Mutating an antibody Fv against a bacterial GNAT family N-acetyltransferase

The target is a bacterial GNAT family N-acetyltransferase, possibly just one domain of it.

Target sequence: HHIIVNEIDEKIISSCVCVIIPNLTRNARSYAFIENVVTHADYRGMGYASECLNFAGEIAKKENCYKMMLLTGSKDESTLNFYKNAGYNCADKTAFIQWIK

Starting heavy chain (HC) and light chain (LC): VH: QVQLKESGPGILQPSQTLSLTCSFSGFSNSKDFGVISWIRQPSGKGLEWLAHILSPGSKYYNPSLKSRLKISKDTSNNQVFLKITSVDTADTATYYCVQMPRDYWGQGTSVTVSS VL: DIVLTQSPGSLAVSLGQRATISCRASESLSEDGDNYLHWYQQKPGQPPKLLIYRASKRASGIPDRFSGSGSRTDFTLTINPVEADDVATYYCQQRLNLPLTFGAGTKLEIK

Co-folded model of the target and the binder:
Amino acid sequence: HHIIVNEIDEKIISSCVCVIIPNLTRNARSYAFIENVVTHADYRGMGYASECLNFAGEIAKKENCYKMMLLTGSKDESTLNFYKNAGYNCADKTAFIQWIK
Amino acid sequence: QVQLKESGPGILQPSQTLSLTCSFSGFSNSKDFGVISWIRQPSGKGLEWLAHILSPGSKYYNPSLKSRLKISKDTSNNQVFLKITSVDTADTATYYCVQMPRDYWGQGTSVTVSS
Amino acid sequence: DIVLTQSPGSLAVSLGQRATISCRASESLSEDGDNYLHWYQQKPGQPPKLLIYRASKRASGIPDRFSGSGSRTDFTLTINPVEADDVATYYCQQRLNLPLTFGAGTKLEIK
């Protein structure tokens, strides 16, 4: 797992987590799962979340991953468009969640 | 204190390349300026965002002008540059460099493209 | 591109009265409880000056007679009471998505 941050004046202003997940078969390439994409509100709209995703992409390439994937809890059109513009599609898979108490 | 100052050619002819420089100072760490943007304003008109560059080096452009814009930086000299190719009279404006999100604005530099 | 429509284009207000300026966005500017709409004041011959960030928060040094409100697509800048020093053009700007975009401006005059 990799924690990716952008700092300005020793403050973390954007971050994400890149988790490398091995496949169940010996010959399958790993894949990357992106978590906790966050940007400080003052720095929103400037490309910092894209920077974190781009750096996660570099990590995934170095780890020989065949895909990157993520889930978002946001239903906001702006958030969905952000990920679509970053090259993620939301049509190829369906996500299901079960909350555990 | 943070200060930004734009410099440019003042007057150009159509088809030339406009080269603008933003010189900045007053940051405690000049490598962590955050975001420096170029915004222009034709006389008596509104504001148009052109491009910005992040401290790490990523560049973002207004799609309406993207093929004509080039932004770059030289952090060792505390400068950010914007080039606009193939100018015409519609590019006549005051050009500002802006540090975001704290919003420090330069005073602007006037550029006239005369026919 | 997110289009911002300001109204009115200009207004004249007596000293001591309230001025109200509207900005409407073509898409919601709301995300995670914040609204990414900023307000600027620009006096002739000067660069814009930030007044309000994220819809309702005053920038440093801005007097409390300037206030912002609204959410999602509809936003308001209120100046109350209007003073002579407030003669300027006011712009809204969105900082939710690139390209960053501005409203066309509202010119405030004293009548």

The site covers the target's loop from Ala41 to Gly47, the helix that follows it, and a second patch around Asp76 to Thr79. Numbering is sequential along each chain, and binder residues are marked HC or LC. All structures and binding outcomes here are computed, with no experimental measurements behind them.

The first variant combines HC D32L in CDR-H1 with HC L54M in CDR-H2. The starting design cannot be placed reliably on the target, so its residues have no contacts to assign. This pair ranks worse. Removing a charge and making a hydrophobic side chain more flexible leaves the placement uncertain, with no structural explanation for the drop.

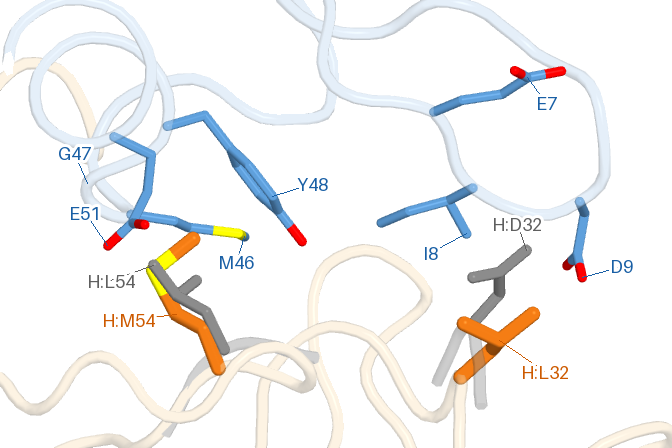
HC D32L and L54M near target Asp9, Met46 and Tyr48, with old side chains gray, new ones orange and target residues blue. Throughout, dashed lines are the polar contacts of just the one model drawn; the discussion ignores those that don't recur across predictions.

HC V35Y and L54Y replace aliphatic residues of the starting CDR-H1 and CDR-H2 with large aromatic ones. Predicted affinity is lower. The rings may be too bulky, but without a dependable pose that is a guess.

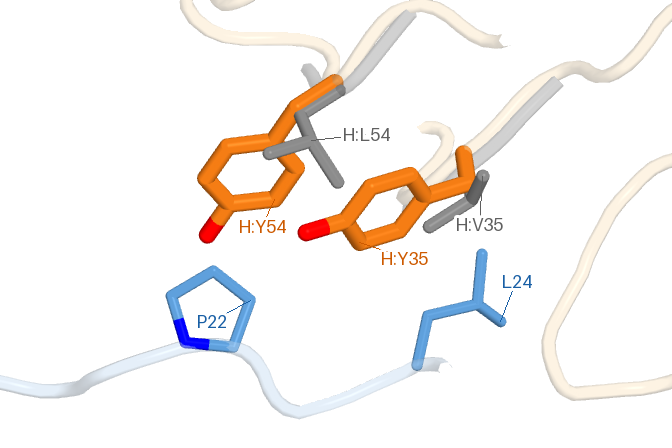
HC V35Y and L54Y near target Pro22 and Leu24, with the old binder laid onto the new pose.

LC Y36L trades a ring in the starting CDR-L1 for a smaller, branched side chain. It is predicted to be neutral and is not kept, although the leucine does rest against target Arg44.

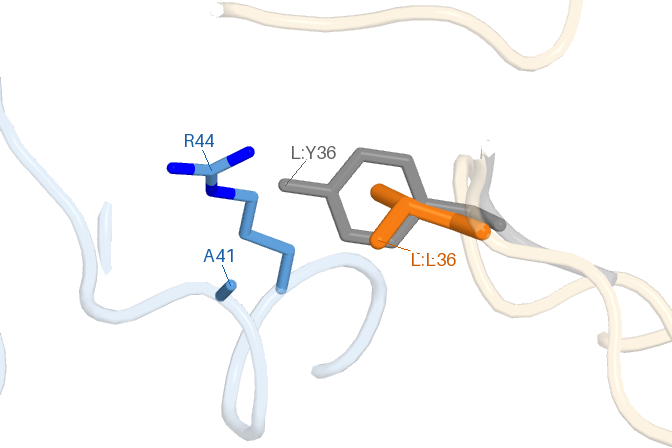
LC Y36L beside target Ala41 and Arg44.

Also made from the start, HC L54R adds a positive charge while LC D34E lengthens an acidic side chain in CDR-L1. The variant ranks worse, and its placement is too uncertain to say why.

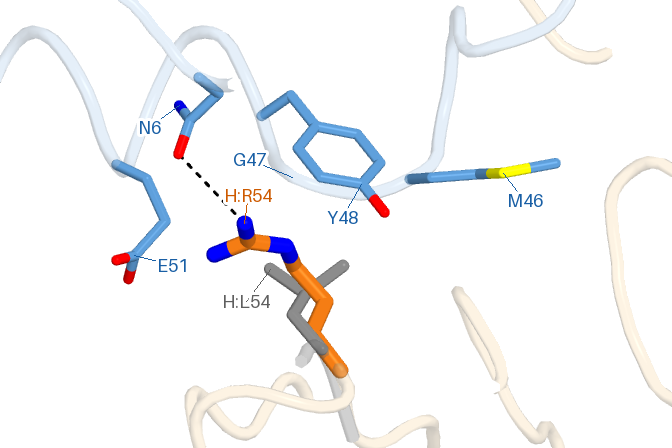
HC L54R with target Met46, Tyr48 and Glu51.

HC V35T swaps one methyl group of the starting valine for a hydroxyl. This is predicted to boost binding and gives a new best design so far. HC Thr35 packs against target Met46 and hydrogen bonds to target Tyr48. Threonine probably suits this spot because it keeps valine's compact shape beside the methionine while offering the tyrosine a polar partner.

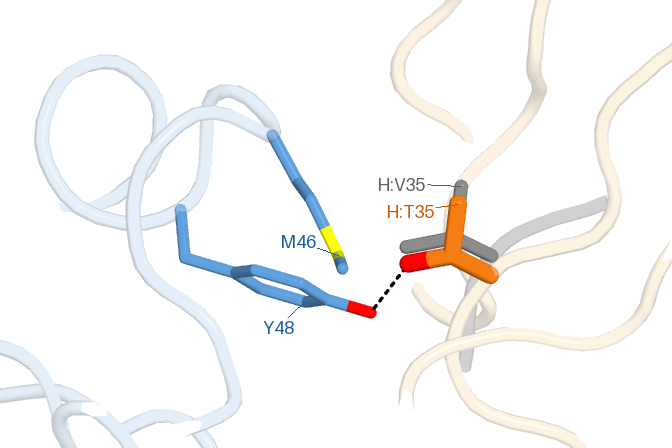
HC V35T beside target Met46 and Tyr48.

On that background come HC Y60G and LC L100I. HC Tyr60, in CDR-H2, lies against target Gly47 and hydrogen bonds to its backbone, while LC Leu100, in CDR-L3, only grazes target Gly45. The variant ranks far worse and no longer has a reliable pose. Losing a whole ring from the interface is the likelier cause, though the two mutations are not separated.

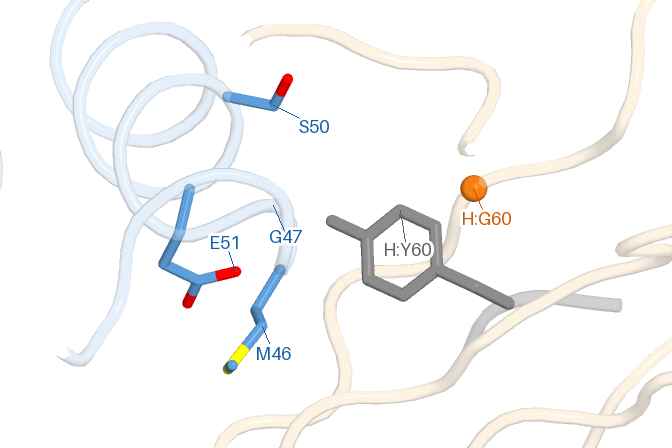
HC Y60G near target Gly47 and Ser50.

HC L54I alters a leucine that contacts target Met46 and Tyr48. With it, LC R54V replaces a CDR-L2 arginine that leans on target Ala41 and forms a salt bridge with target Asp42. Predicted affinity is much lower, and the placement becomes uncertain. Valine cannot make the salt bridge, and isoleucine's branch near the backbone may fit poorly, so either could be responsible.

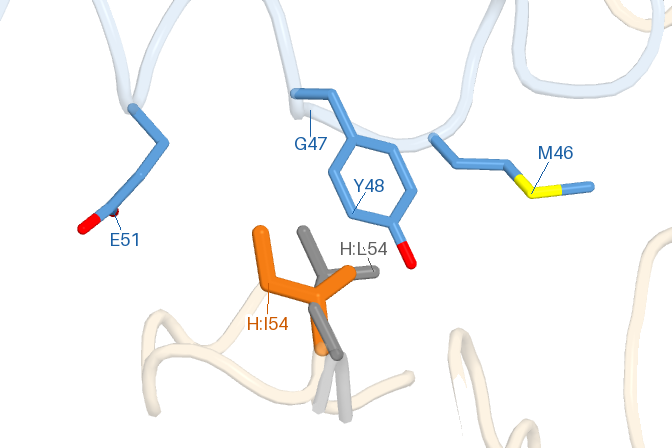
HC L54I with target Met46 and Tyr48.

The next pair is HC P101S and LC L100M. The CDR-H3 proline sits against target Asp42 and Tyr43, and the LC leucine brushes target Gly45. The modelled interface deteriorates. Serine keeps only the Tyr43 contact, while methionine reaches target Met46. That gain may not make up for proline's packing and its stiffening of the loop.

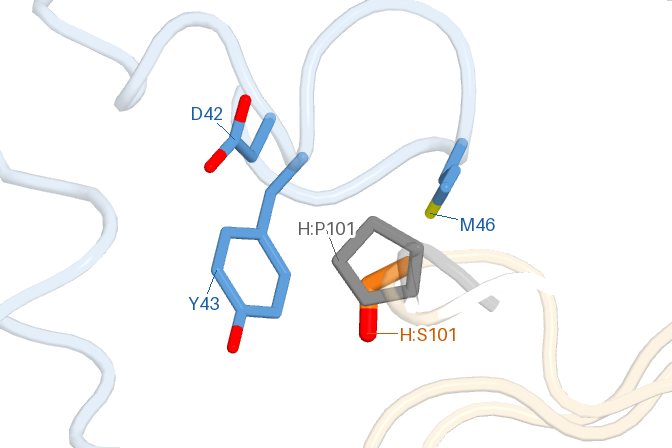
HC P101S near target Asp42, Tyr43 and Met46.

HC P56S and LC L96K make two nonpolar positions polar. The CDR-H2 proline touches target Glu51, and the CDR-L3 leucine touches target Ser78. The pair is predicted to be beneficial, and both are carried forward. HC Ser56 hydrogen bonds to Glu51, while LC Lys96 forms a salt bridge with target Asp76 and uses its own backbone to hydrogen bond to target Arg44. Each gives a target carboxylate a partner, so both plausibly contribute.

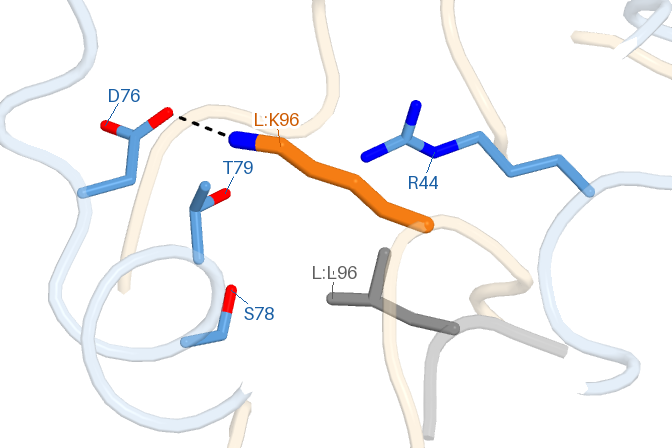
LC L96K with target Arg44, Asp76 and Ser78.

HC P101F and LC R54Y bring in aromatic rings. The proline now contacts target Asp42, Tyr43 and Met46, and the arginine still touches target Ala41 and pairs with Asp42. This is predicted to diminish binding sharply, and no trustworthy pose remains. Crowding at CDR-H3 and the missing charge pair are both reasonable suspects.

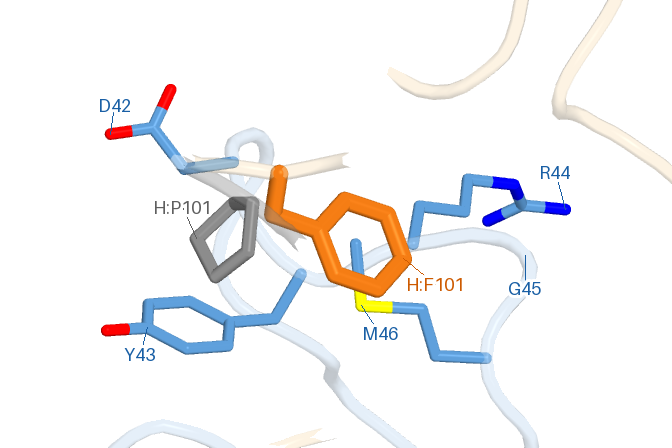
HC P101F near target Asp42, Tyr43 and Met46, with the variant laid onto the earlier design's pose.

HC Y60F removes the hydroxyl from a tyrosine that bonds to the target Gly47 backbone and packs against Gly47 and Ser50. Alongside it, HC M100L changes a CDR-H3 residue touching target Met46. The variant ranks better and becomes the best design so far. Both new side chains keep their predecessors' packing, although the hydrogen bond goes and HC Pro101 loses touch with target Asp42. The hydroxyl appears dispensable, but the contacts do not explain the gain.

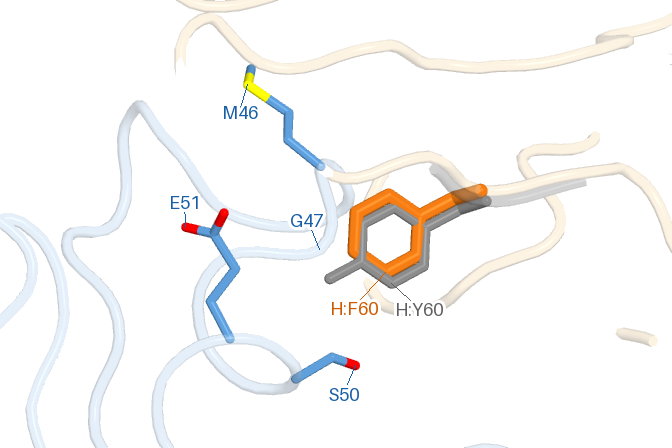
HC Y60F beside target Gly47 and Ser50.

HC D32G removes an acid lying close to the like-charged target Asp9, and LC K96L reverts the lysine paired with target Asp76. Predicted affinity is lower. The glycine makes no stable contact, while the leucine keeps the backbone hydrogen bond and packs against target Arg44 and Ser78. Among other shifts, LC Arg72 picks up Asp76. Losing the lysine may still cost more than relieving the repulsion gains, though glycine could also loosen CDR-H1.

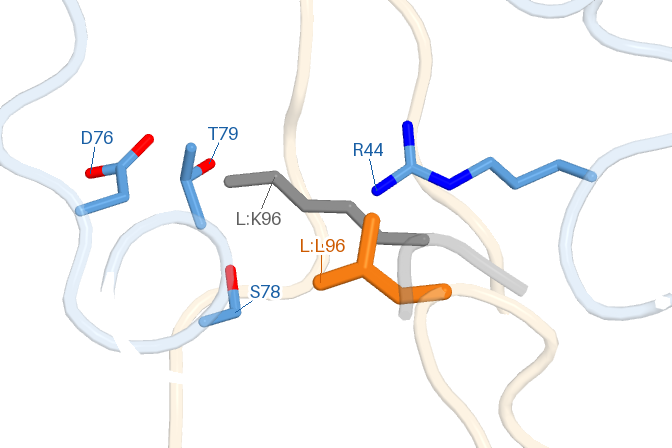
LC K96L near target Arg44, Asp76 and Ser78.

LC D34N neutralizes a residue in glancing contact with target Ala41, and LC Y53P changes a framework residue with no persistent target contact. The modelled interface improves, and both are kept. Contacts at these positions stay the same, so they offer no explanation. One possibility is that shedding a negative charge helps near a site with several acids.

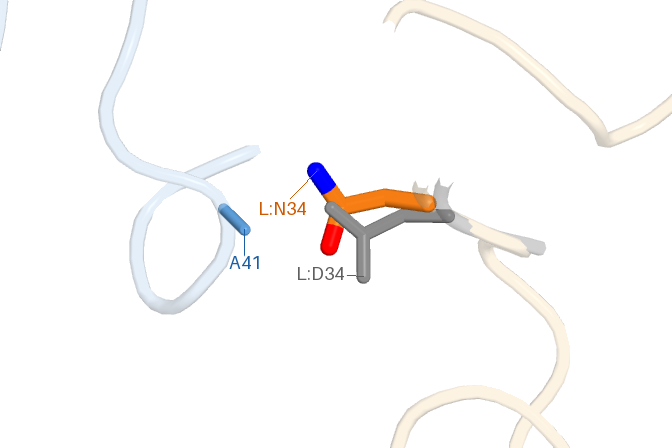
LC D34N beside target Ala41.

LC N34Y enlarges that lightly touching residue, and LC K96N shortens and neutralizes the lysine that packs and pairs with target Asp76. The combination is predicted to be strongly deleterious. The tyrosine packs against target Ala41 and the asparagine hydrogen bonds to target Arg44 and Ser78, but the Asp76 salt bridge is gone. So are the bridge from LC Glu31 to Arg44 and the bond from LC Asn97 to target Thr79. The new neutral contacts seem a poor substitute for the charge pairs.

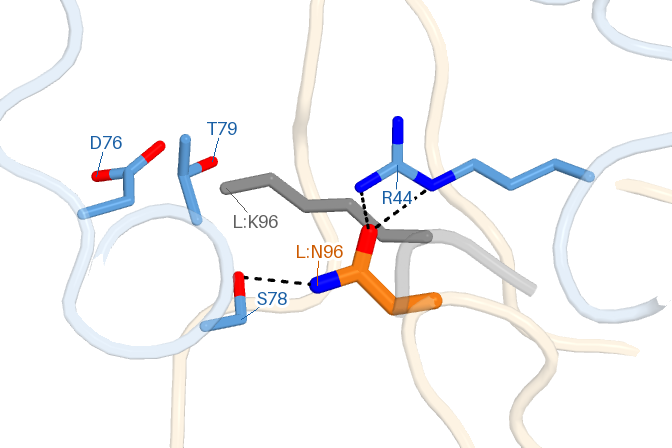
LC K96N with target Arg44, Asp76 and Ser78.

LC K96Y and N97G change the same lysine and its CDR-L3 neighbor, which hydrogen bonds to target Ser78 and Thr79. This ranks worse. The tyrosine lies against target Arg44 and Ser78 and hydrogen bonds to Asp76 and Thr79, while the glycine has no lasting contact. HC Asp32 also gains contacts with target Ile8 and Asp9. These additions apparently do not repay the loss of the salt bridge and the asparagine's bonds.

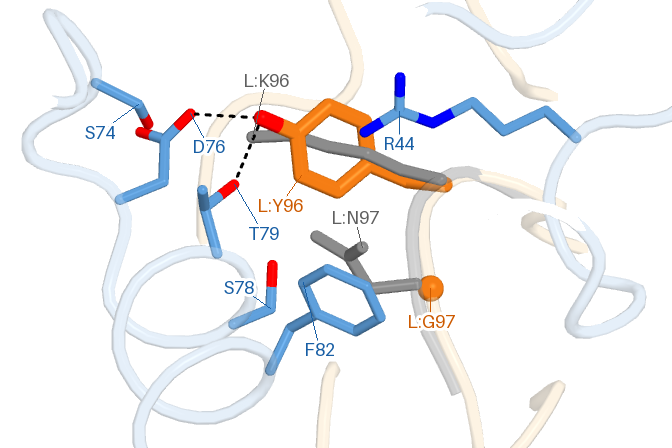
LC K96Y and N97G near target Arg44, Asp76, Ser78 and Thr79.

HC S56K and LC N97Q lengthen the serine bonded to target Glu51 and the asparagine bonded to target Ser78 and Thr79. The modelled interface deteriorates. Despite its charge, the lysine makes no salt bridge with Glu51 and settles against target Asn6, while the glutamine only skims target Gly45 and Ser78. Both side chains are probably too long for the original hydrogen bond geometry.

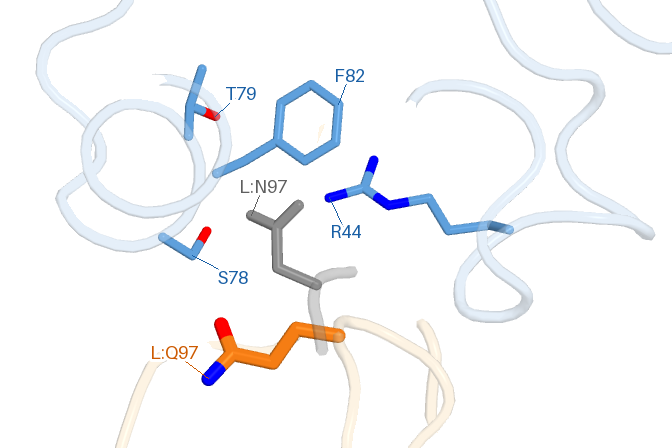
LC N97Q beside target Ser78 and Thr79.

HC L100M restores methionine where leucine packs against target Met46. Predicted affinity is about the same, so leucine stays. Methionine makes the same contact, which suggests that the earlier gain from HC Y60F with M100L came mainly from the phenylalanine.

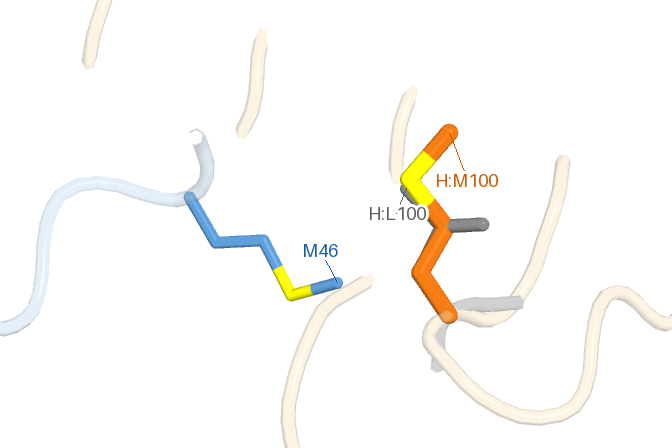
HC L100M beside target Met46.

The best design overall carries HC V35T, P56S, Y60F and M100L, plus LC D34N, Y53P and L96K. It ranks far better than the start, and its interface is predicted with confidence.

Final sequence: VH: QVQLKESGPGILQPSQTLSLTCSFSGFSNSKDFGTISWIRQPSGKGLEWLAHILSSGSKFYNPSLKSRLKISKDTSNNQVFLKITSVDTADTATYYCVQLPRDYWGQGTSVTVSS VL: DIVLTQSPGSLAVSLGQRATISCRASESLSEDGNNYLHWYQQKPGQPPKLLIPRASKRASGIPDRFSGSGSRTDFTLTINPVEADDVATYYCQQRKNLPLTFGAGTKLEIK

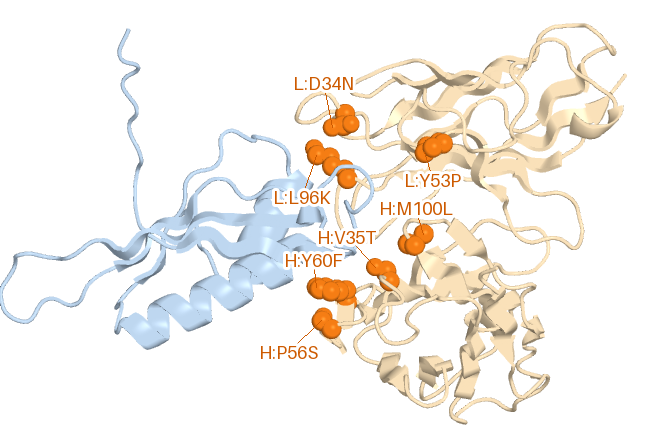
The final complex, with the target pale blue, the binder pale orange and side chains that differ from the start shown as orange spheres.

The predictions favor a binder that surrounds target Met46 and Tyr48 with modestly sized side chains: threonine at HC 35, leucine at HC 54, and leucine or methionine at HC 100. They favor a ring at HC 60 over target Gly47 and Ser50, with no need for a hydroxyl, and proline at HC 101 against target Tyr43. HC His52 and LC Arg95 hydrogen bond to the target Gly45 backbone, though neither is varied here.

Around that center, the predictions favor positive partners for the target's aspartates, with LC Arg54 at Asp42 and LC Lys96 at Asp76, while LC Glu31 pairs with target Arg44. Short polar residues suit HC 56, facing target Glu51, and LC 97, facing target Ser78 and Thr79. The changes to avoid are removing those positive charges, deleting the HC 60 ring, lengthening the short polar residues, and putting aromatics at HC 35, 54 or 101. These cautions come from paired mutations, so the share of each position remains an inference.